Engineer: The site has a tryptophan set in a helix, with acidic residues close by. It belongs to a HicB-like antitoxin domain protein from Sutterellaceae, and the binder is a nanobody.

The target sequence is: MRYPVAVWVENGAYSAEVPDLPGVITEADSIEELETMVQDAASGWMECELDDGRAIPSPTCIENYLSDEDYQDCTWMLVDIDMSKLSDKTERLNICLPSRALRRLDLLAAKSGESRSGFLAKTIYSLNG

The starting nanobody is: QWQLVESGGGLVQAGGSLRLSCTASGFTSSSYVMGWYRQTAGNEREWVAFITPRGRTRYADSVKGRFTISRDNAKNTVYLQMNSLKPEDTAVYYCAAADPRYGAGYRGYSYWGQGTPVTVSS

Structure prediction before any mutation:
């Protein structure tokens, strides 16, 4: 998923915030390092939210923030956060589903380029509780 | 040893104000992202505010306009001024510190205080 990231450049240092993920902030010495730092910070934030039983907020549009005083004078970038790389142990289990539901699951997973279990995990993580 | 100690909590009537303090020892708080979190009974901690080493502040929507985070580097202390308090603000308030090079949004909150309780009565 690609999240909008607000970036400030101050004396050759970069700082970043992810408005859709409240409390995510990081700094780096280059734009290339900044992207990695944002990915790490966002993944850690997401792991904490999931550990607490909360859903991961979906990314919104940069336009939502253009008039926000908090994000005046920043540059925007999009950073891809790979939800399938969230740190967690995989558990093996058996489940029973109606055949039509399973066929739809496989169709949706294939459409997203994901495995059956990968699509389920990603979908579950993005649902509101 | 790294330590954060919160103070200033208590009982206050709705519409009132409190100022929470968080004093760091064992490290220089001005080099860290300093944040305030709160937790109500039966719920998980939620983010309230942060202040960056460069002084940039951010607030959760639920407190924006009512709470102000600030820093006194000479005292190695971070404050949360809470105005126009509501019963919904009742919680235990925690101070936290994160190294910005590891990011505040993952396990980078390496230091947490014990919390200071705040009760807002009607």

How should I read the mutants?

Analyst: All the structures and binding outcomes here come from computation, and none is a measurement. Each mutant is made from the reference, the best design so far, and compared with it. Residues are numbered sequentially along each chain, with no antibody scheme.

Engineer: What does R56G do in the binder's CDR2?

Analyst: It ranks far worse. R56 lies against the target's W8, hydrogen-bonds to S15 and forms a salt bridge with E17, all on strands. With glycine, the nanobody cannot be placed reliably, so there are no new contacts to interpret. The arginine probably serves as an anchor, and it stays.

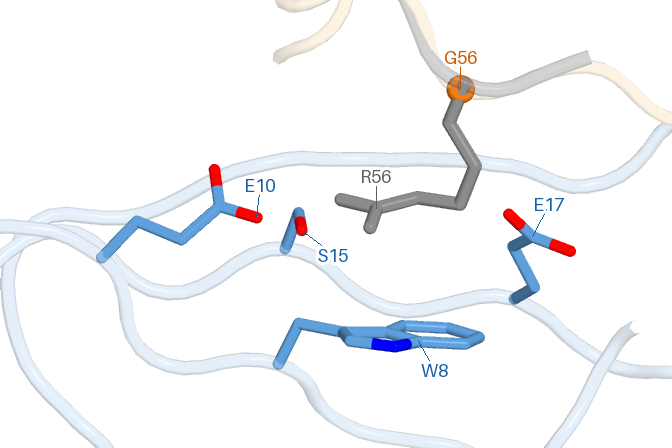
R56G laid onto the earlier design's pose, with the old side chain gray, the new residue orange and target W8, E10, S15 and E17 blue. Each close-up shows one of several predicted models, with close polar atoms joined by dashes; the text counts only contacts that most of the models share.

Engineer: And G103A, in CDR3?

Analyst: The modelled interface improves. The glycine only grazes the target's I25, T26 and A41, whereas alanine rests on I25 and makes a backbone-to-backbone hydrogen bond with it. Nearby, binder R101 gains a backbone hydrogen bond to target T26 and a salt bridge with E33, and binder A104 meets target A41. The added methyl may help settle the loop along the strand. This mutant becomes the reference.

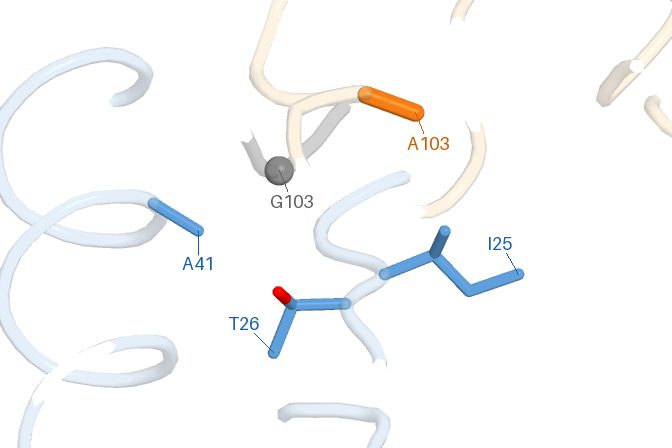
G103A with target I25, T26 and A41.

Engineer: How does Y106D fare, further along that loop?

Analyst: It ranks worse. In the reference, Y106 sits against the target's helical C48 and D52 and hydrogen-bonds to D52. Aspartate hardly reaches C48, and its charge probably suits this acidic helix poorly. Binder R101 gains a salt bridge with target D29 but leaves M37, and binder R56 loses a bridge it has in the reference with target E10.

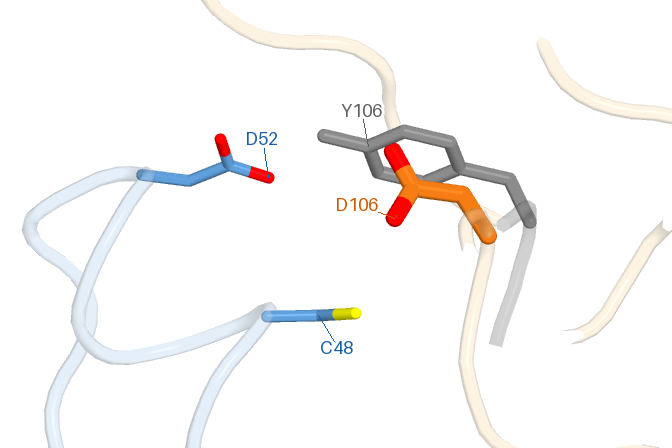
Y106D with target C48 and D52.

Engineer: What about R101I, also in CDR3?

Analyst: The modelled interface deteriorates. Isoleucine keeps the backbone hydrogen bond to target T26 and the contact with M37, but it cannot replace arginine's salt bridge with E33. Binder P100 also comes away from target E27. The missing charge pair is a likely cause.

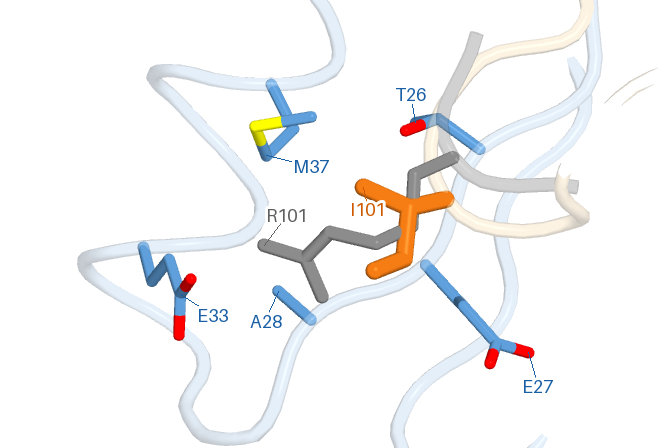
R101I with target T26, E27, A28, E33 and M37.

Engineer: R58K exchanges one positive residue for another in CDR2. What happens?

Analyst: That mutant ranks worse. R58 touches the target's E17, D70 and Y71, forming a salt bridge with E17 and a hydrogen bond to the D70 backbone. Lysine instead pairs with D70 and hydrogen-bonds to Y71, while binder R56 loses its links to target E10 and S15. Arginine's broad, branched tip may join the strand and loop in a way that a single amino group cannot.

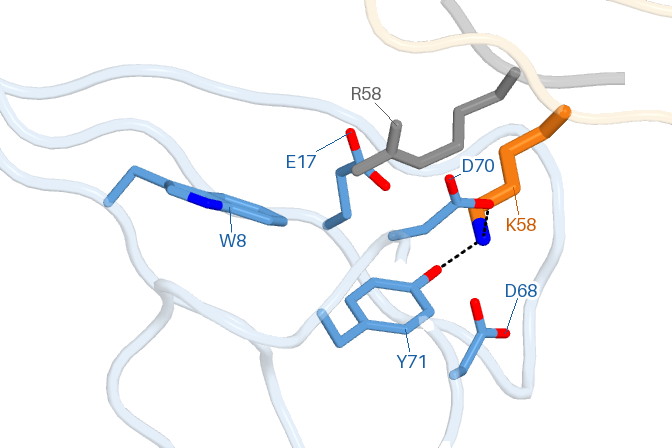
R58K with target W8, E17, D68, D70 and Y71.

Engineer: Back in CDR3, what comes of Y106G?

Analyst: The modelled interface deteriorates. Glycine gives up the ring's packing and its hydrogen bond to target D52, and merely brushes W45 and C48. Binder R101 again trades target M37 for D29, and binder A104 leaves target A41. Since a neutral replacement also suffers, losing the tyrosine seems costly even without charge repulsion.

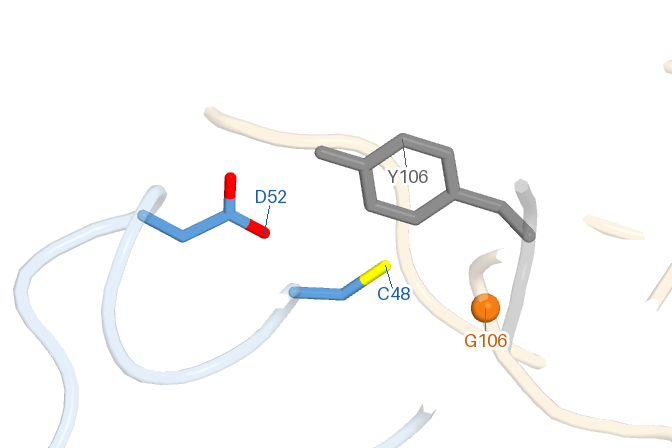
Y106G with target C48 and D52.

Engineer: How does R101M compare with the reference?

Analyst: It ranks worse. Methionine is long and flexible, and it keeps the target's T26 and M37 contacts while adding E27. However, the E33 salt bridge is gone, as is the one between binder R56 and target E10. Extra packing apparently does not make up for them.

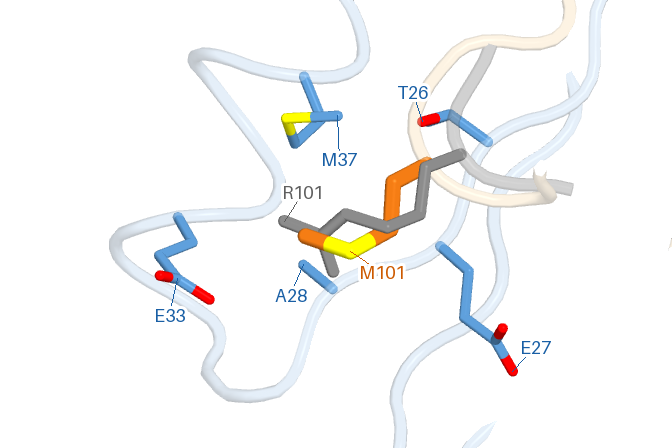
R101M with target T26, E27, A28, E33 and M37.

Engineer: And an aromatic residue there, R101Y?

Analyst: This also ranks worse. Tyrosine holds the backbone bond to target T26 and lies against E27 and M37, and binder A104 picks up target G44. All three uncharged replacements retain M37 and lose the E33 bridge, which suggests that the positive charge is what sets arginine apart.

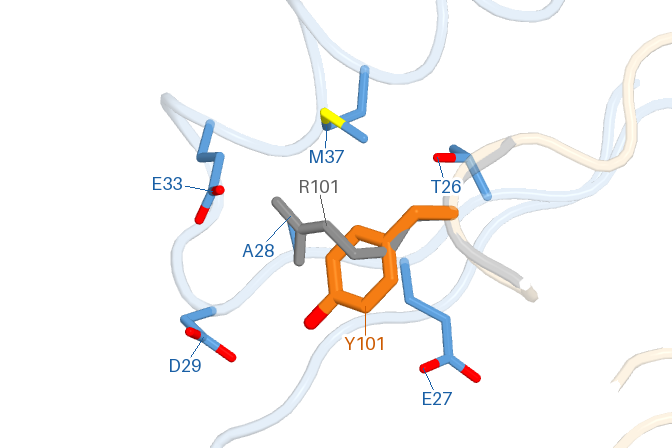
R101Y with target T26, E27, A28, D29, E33 and M37.

Engineer: R56E reverses a charge in CDR2. What is the result?

Analyst: The modelled interface deteriorates. In the reference, R56 bridges both E10 and E17 of the target, besides contacting W8 and S15. Glutamate loses all of that and puts a negative charge near E17, where repulsion is likely. Binder R54 also stops leaning on target E10.

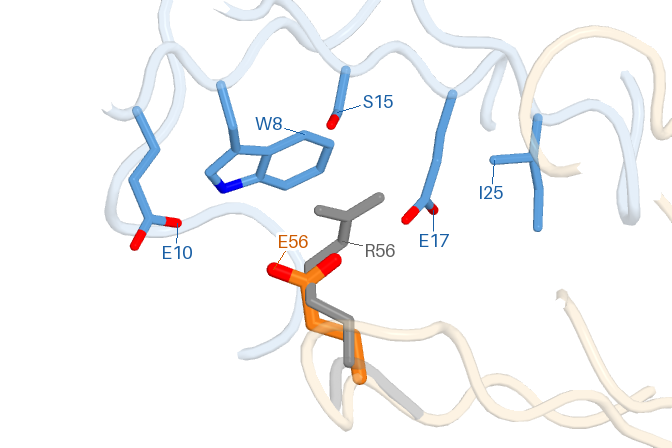
R56E with target W8, E10, S15, E17 and I25.

Engineer: What does A104G do in CDR3?

Analyst: It ranks better. Alanine rests on the target's A41, while glycine only skims I25, A41, G44 and W45. Elsewhere, binder R54 gains a hydrogen bond to the backbone of target E10, and binder R101 a salt bridge with target D29. The local contacts don't explain the gain, though glycine may let the loop fit more easily beside the helix. The reference is now G103A/A104G.

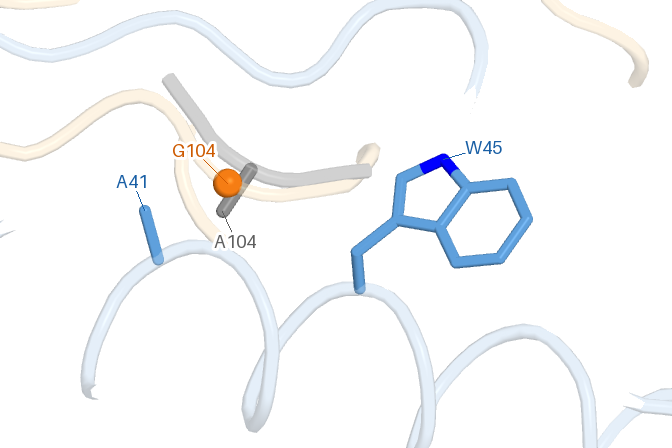
A104G with target A41 and W45.

Engineer: What about R54E, a charge reversal in the binder's CDR2?

Analyst: The modelled interface improves. Arginine has a salt bridge with target E10 and a hydrogen bond to its backbone. Glutamate stays against E10, despite the like charge, and hydrogen-bonds to N11 in the adjoining loop. Binder A103 also regains close contact with target I25. Those gains may contribute, but the contacts don't make clear why they outweigh the lost bridge. The reference becomes R54E/G103A/A104G.

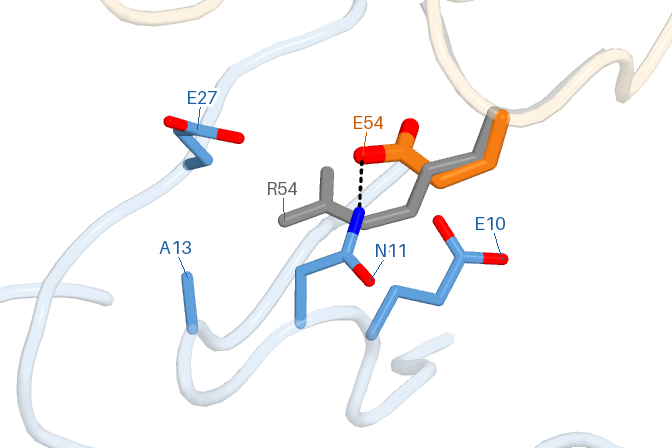
R54E with target E10, N11, A13 and E27.

Engineer: How does R107Y fare in CDR3?

Analyst: It ranks far worse. R107 lies along the target's C48 and D51 and forms a salt bridge with D51. Tyrosine instead meets G23, W45 and C48, and the nanobody shifts position. Binder R58 exchanges target W8 for Y71 and binder P100 gains a backbone bond to target T26, but binder W47 and R56 lose target G23 and E10, respectively. The ring may draw the binder into a poorer arrangement.

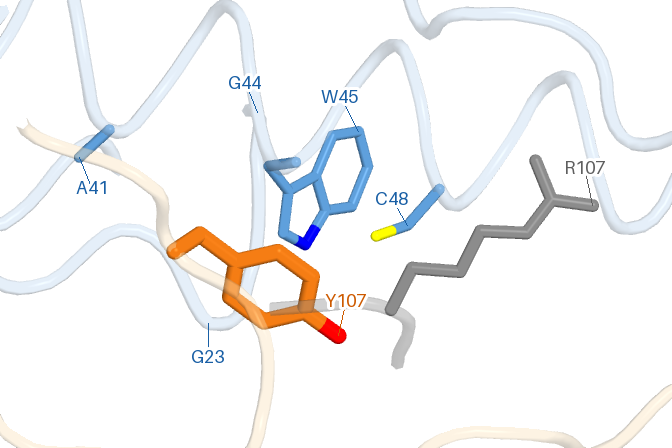
R107Y, with the old binder laid onto the new pose, beside target G23, A41, G44, W45 and C48.

Engineer: And G104F, in the same loop?

Analyst: The modelled interface deteriorates. Phenylalanine presses on the target's A41, G44 and W45, which glycine only skims. Yet binder W47, F50 and R56 lose contacts with target G23, E17 and E10, respectively, and binder E44 comes near the like-charged target D52. Bulk here seems to buy local contact at the expense of the wider fit.

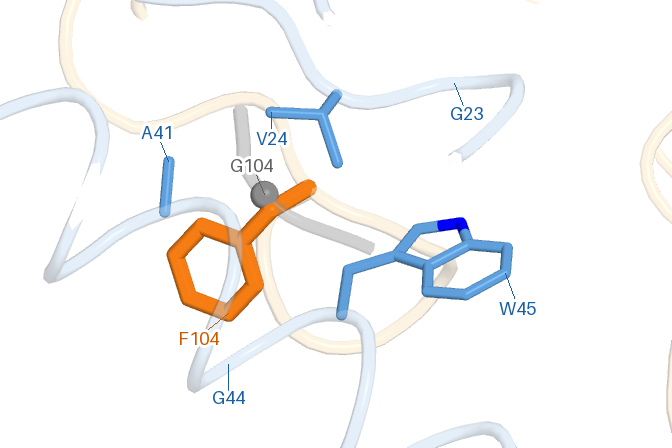
G104F with target G23, V24, A41, G44 and W45.

Engineer: What happens with the more flexible side chain of G104M?

Analyst: That one ranks far worse. Methionine settles against target A41, and binder R58 gains target Y71, but binder W47 loses target G23, and binder E54 and R56 both lose contacts with target E10. Glycine outranks alanine, phenylalanine and methionine here, so space is probably tight. The contacts leave open why methionine costs so much.

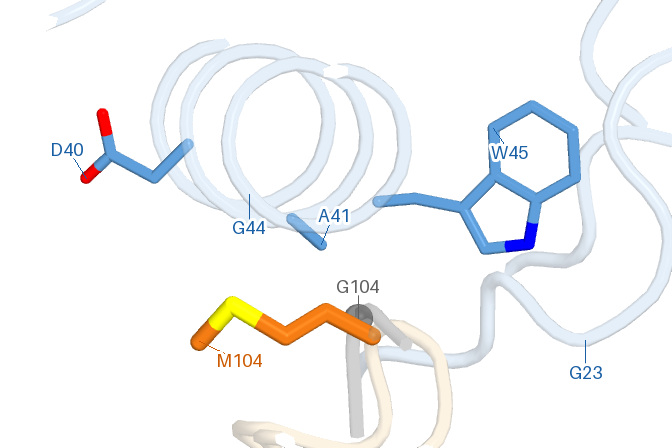
G104M with target G23, D40, A41, G44 and W45.

Engineer: What about its neighbour, with G105F?

Analyst: The modelled interface deteriorates. G105 lightly touches the target's W45 and C48, whereas phenylalanine lies on G23 and makes a backbone hydrogen bond with it. Binder W47 and F50 both lose G23, and F50 also loses target E17. The new ring appears to displace established aromatic contacts, and gains at binder R58 and P100 don't compensate.

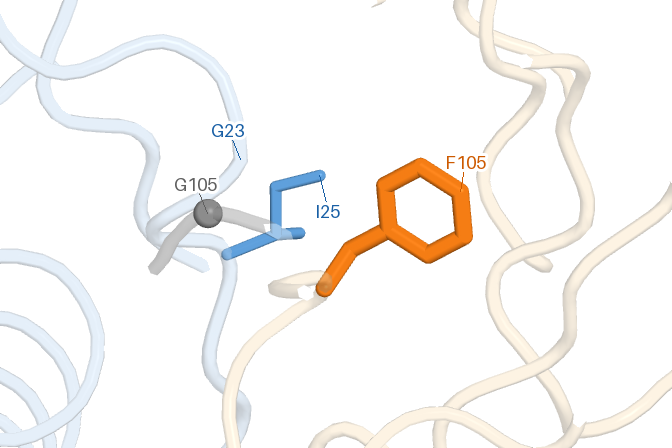
G105F, with the old binder laid onto the new pose, beside target G23 and I25.

Engineer: How does R107S compare?

Analyst: It ranks worse. Serine scarcely reaches the target's G44 and C48, giving up arginine's packing and its salt bridge with D51. No other contacts change. Together with the tyrosine mutant, this suggests that the position needs both reach and positive charge.

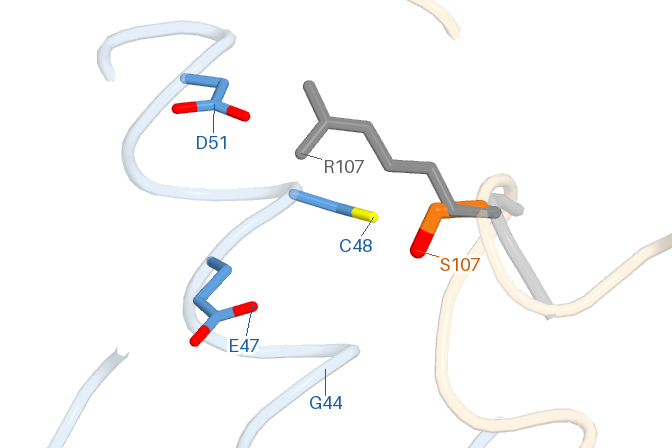
R107S with target G44, E47, C48 and D51.

Engineer: And R56M, in CDR2?

Analyst: The modelled interface deteriorates. Methionine lies against the target's W8 and E17 but makes neither the salt bridges with E10 and E17 nor the hydrogen bond to S15. Binder F50 also loses target E17, and binder R58 loses target W8. Alongside glycine and glutamate, it implies that arginine's charged tip matters as well as its length.

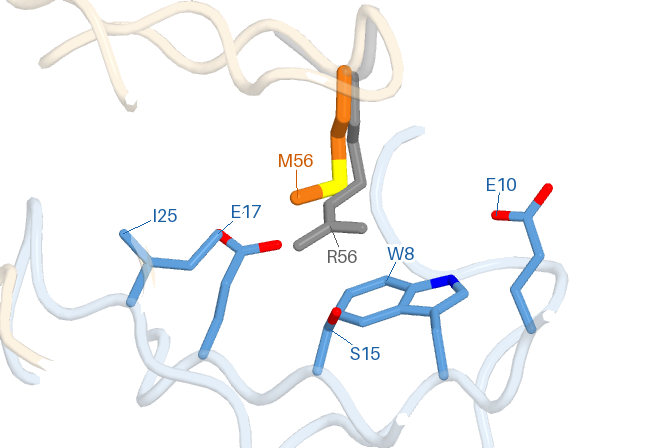
R56M with target W8, E10, S15, E17 and I25.

Engineer: Which design comes out best overall?

Analyst: R54E/G103A/A104G, which ranks far better than the start and has a confidently predicted interface. Its sequence is: QWQLVESGGGLVQAGGSLRLSCTASGFTSSSYVMGWYRQTAGNEREWVAFITPEGRTRYADSVKGRFTISRDNAKNTVYLQMNSLKPEDTAVYYCAAADPRYAGGYRGYSYWGQGTPVTVSS

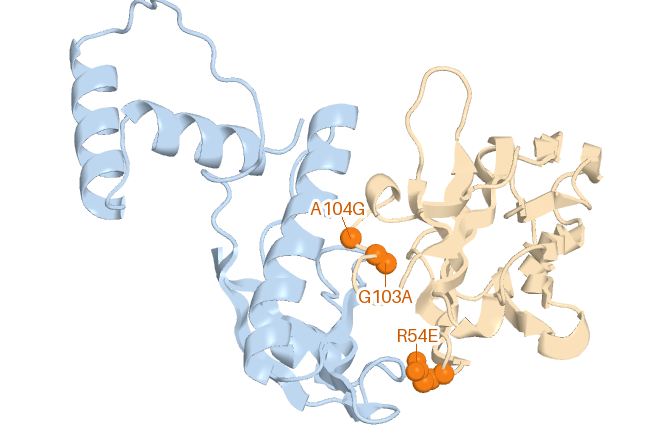
The final complex, with the target pale blue, the binder pale orange and the side chains that differ from the start as orange spheres.

Engineer: So what does this target want from a binder?

Analyst: The predictions favor arginines facing its acidic residues: binder R56 at target E10 and E17, R58 at E17 and D70, R101 at E33, and R107 at D51. Every replacement tried at those positions ranks worse, even lysine at 58. Positive charge is not preferred everywhere, though, since binder position 54 does better with glutamate.

In CDR3, they favor alanine at 103, pairing its backbone with target I25, glycines at 104 and 105, and tyrosine at 106 against target C48 and D52. Binder W47 and F50 cover the target's P22, G23 and I25, although no mutant tests them directly. The changes to avoid, on these predictions, are removing those four arginines, shrinking Y106, and adding bulk at 104 or 105, where new local contacts come with losses across the rest of the interface.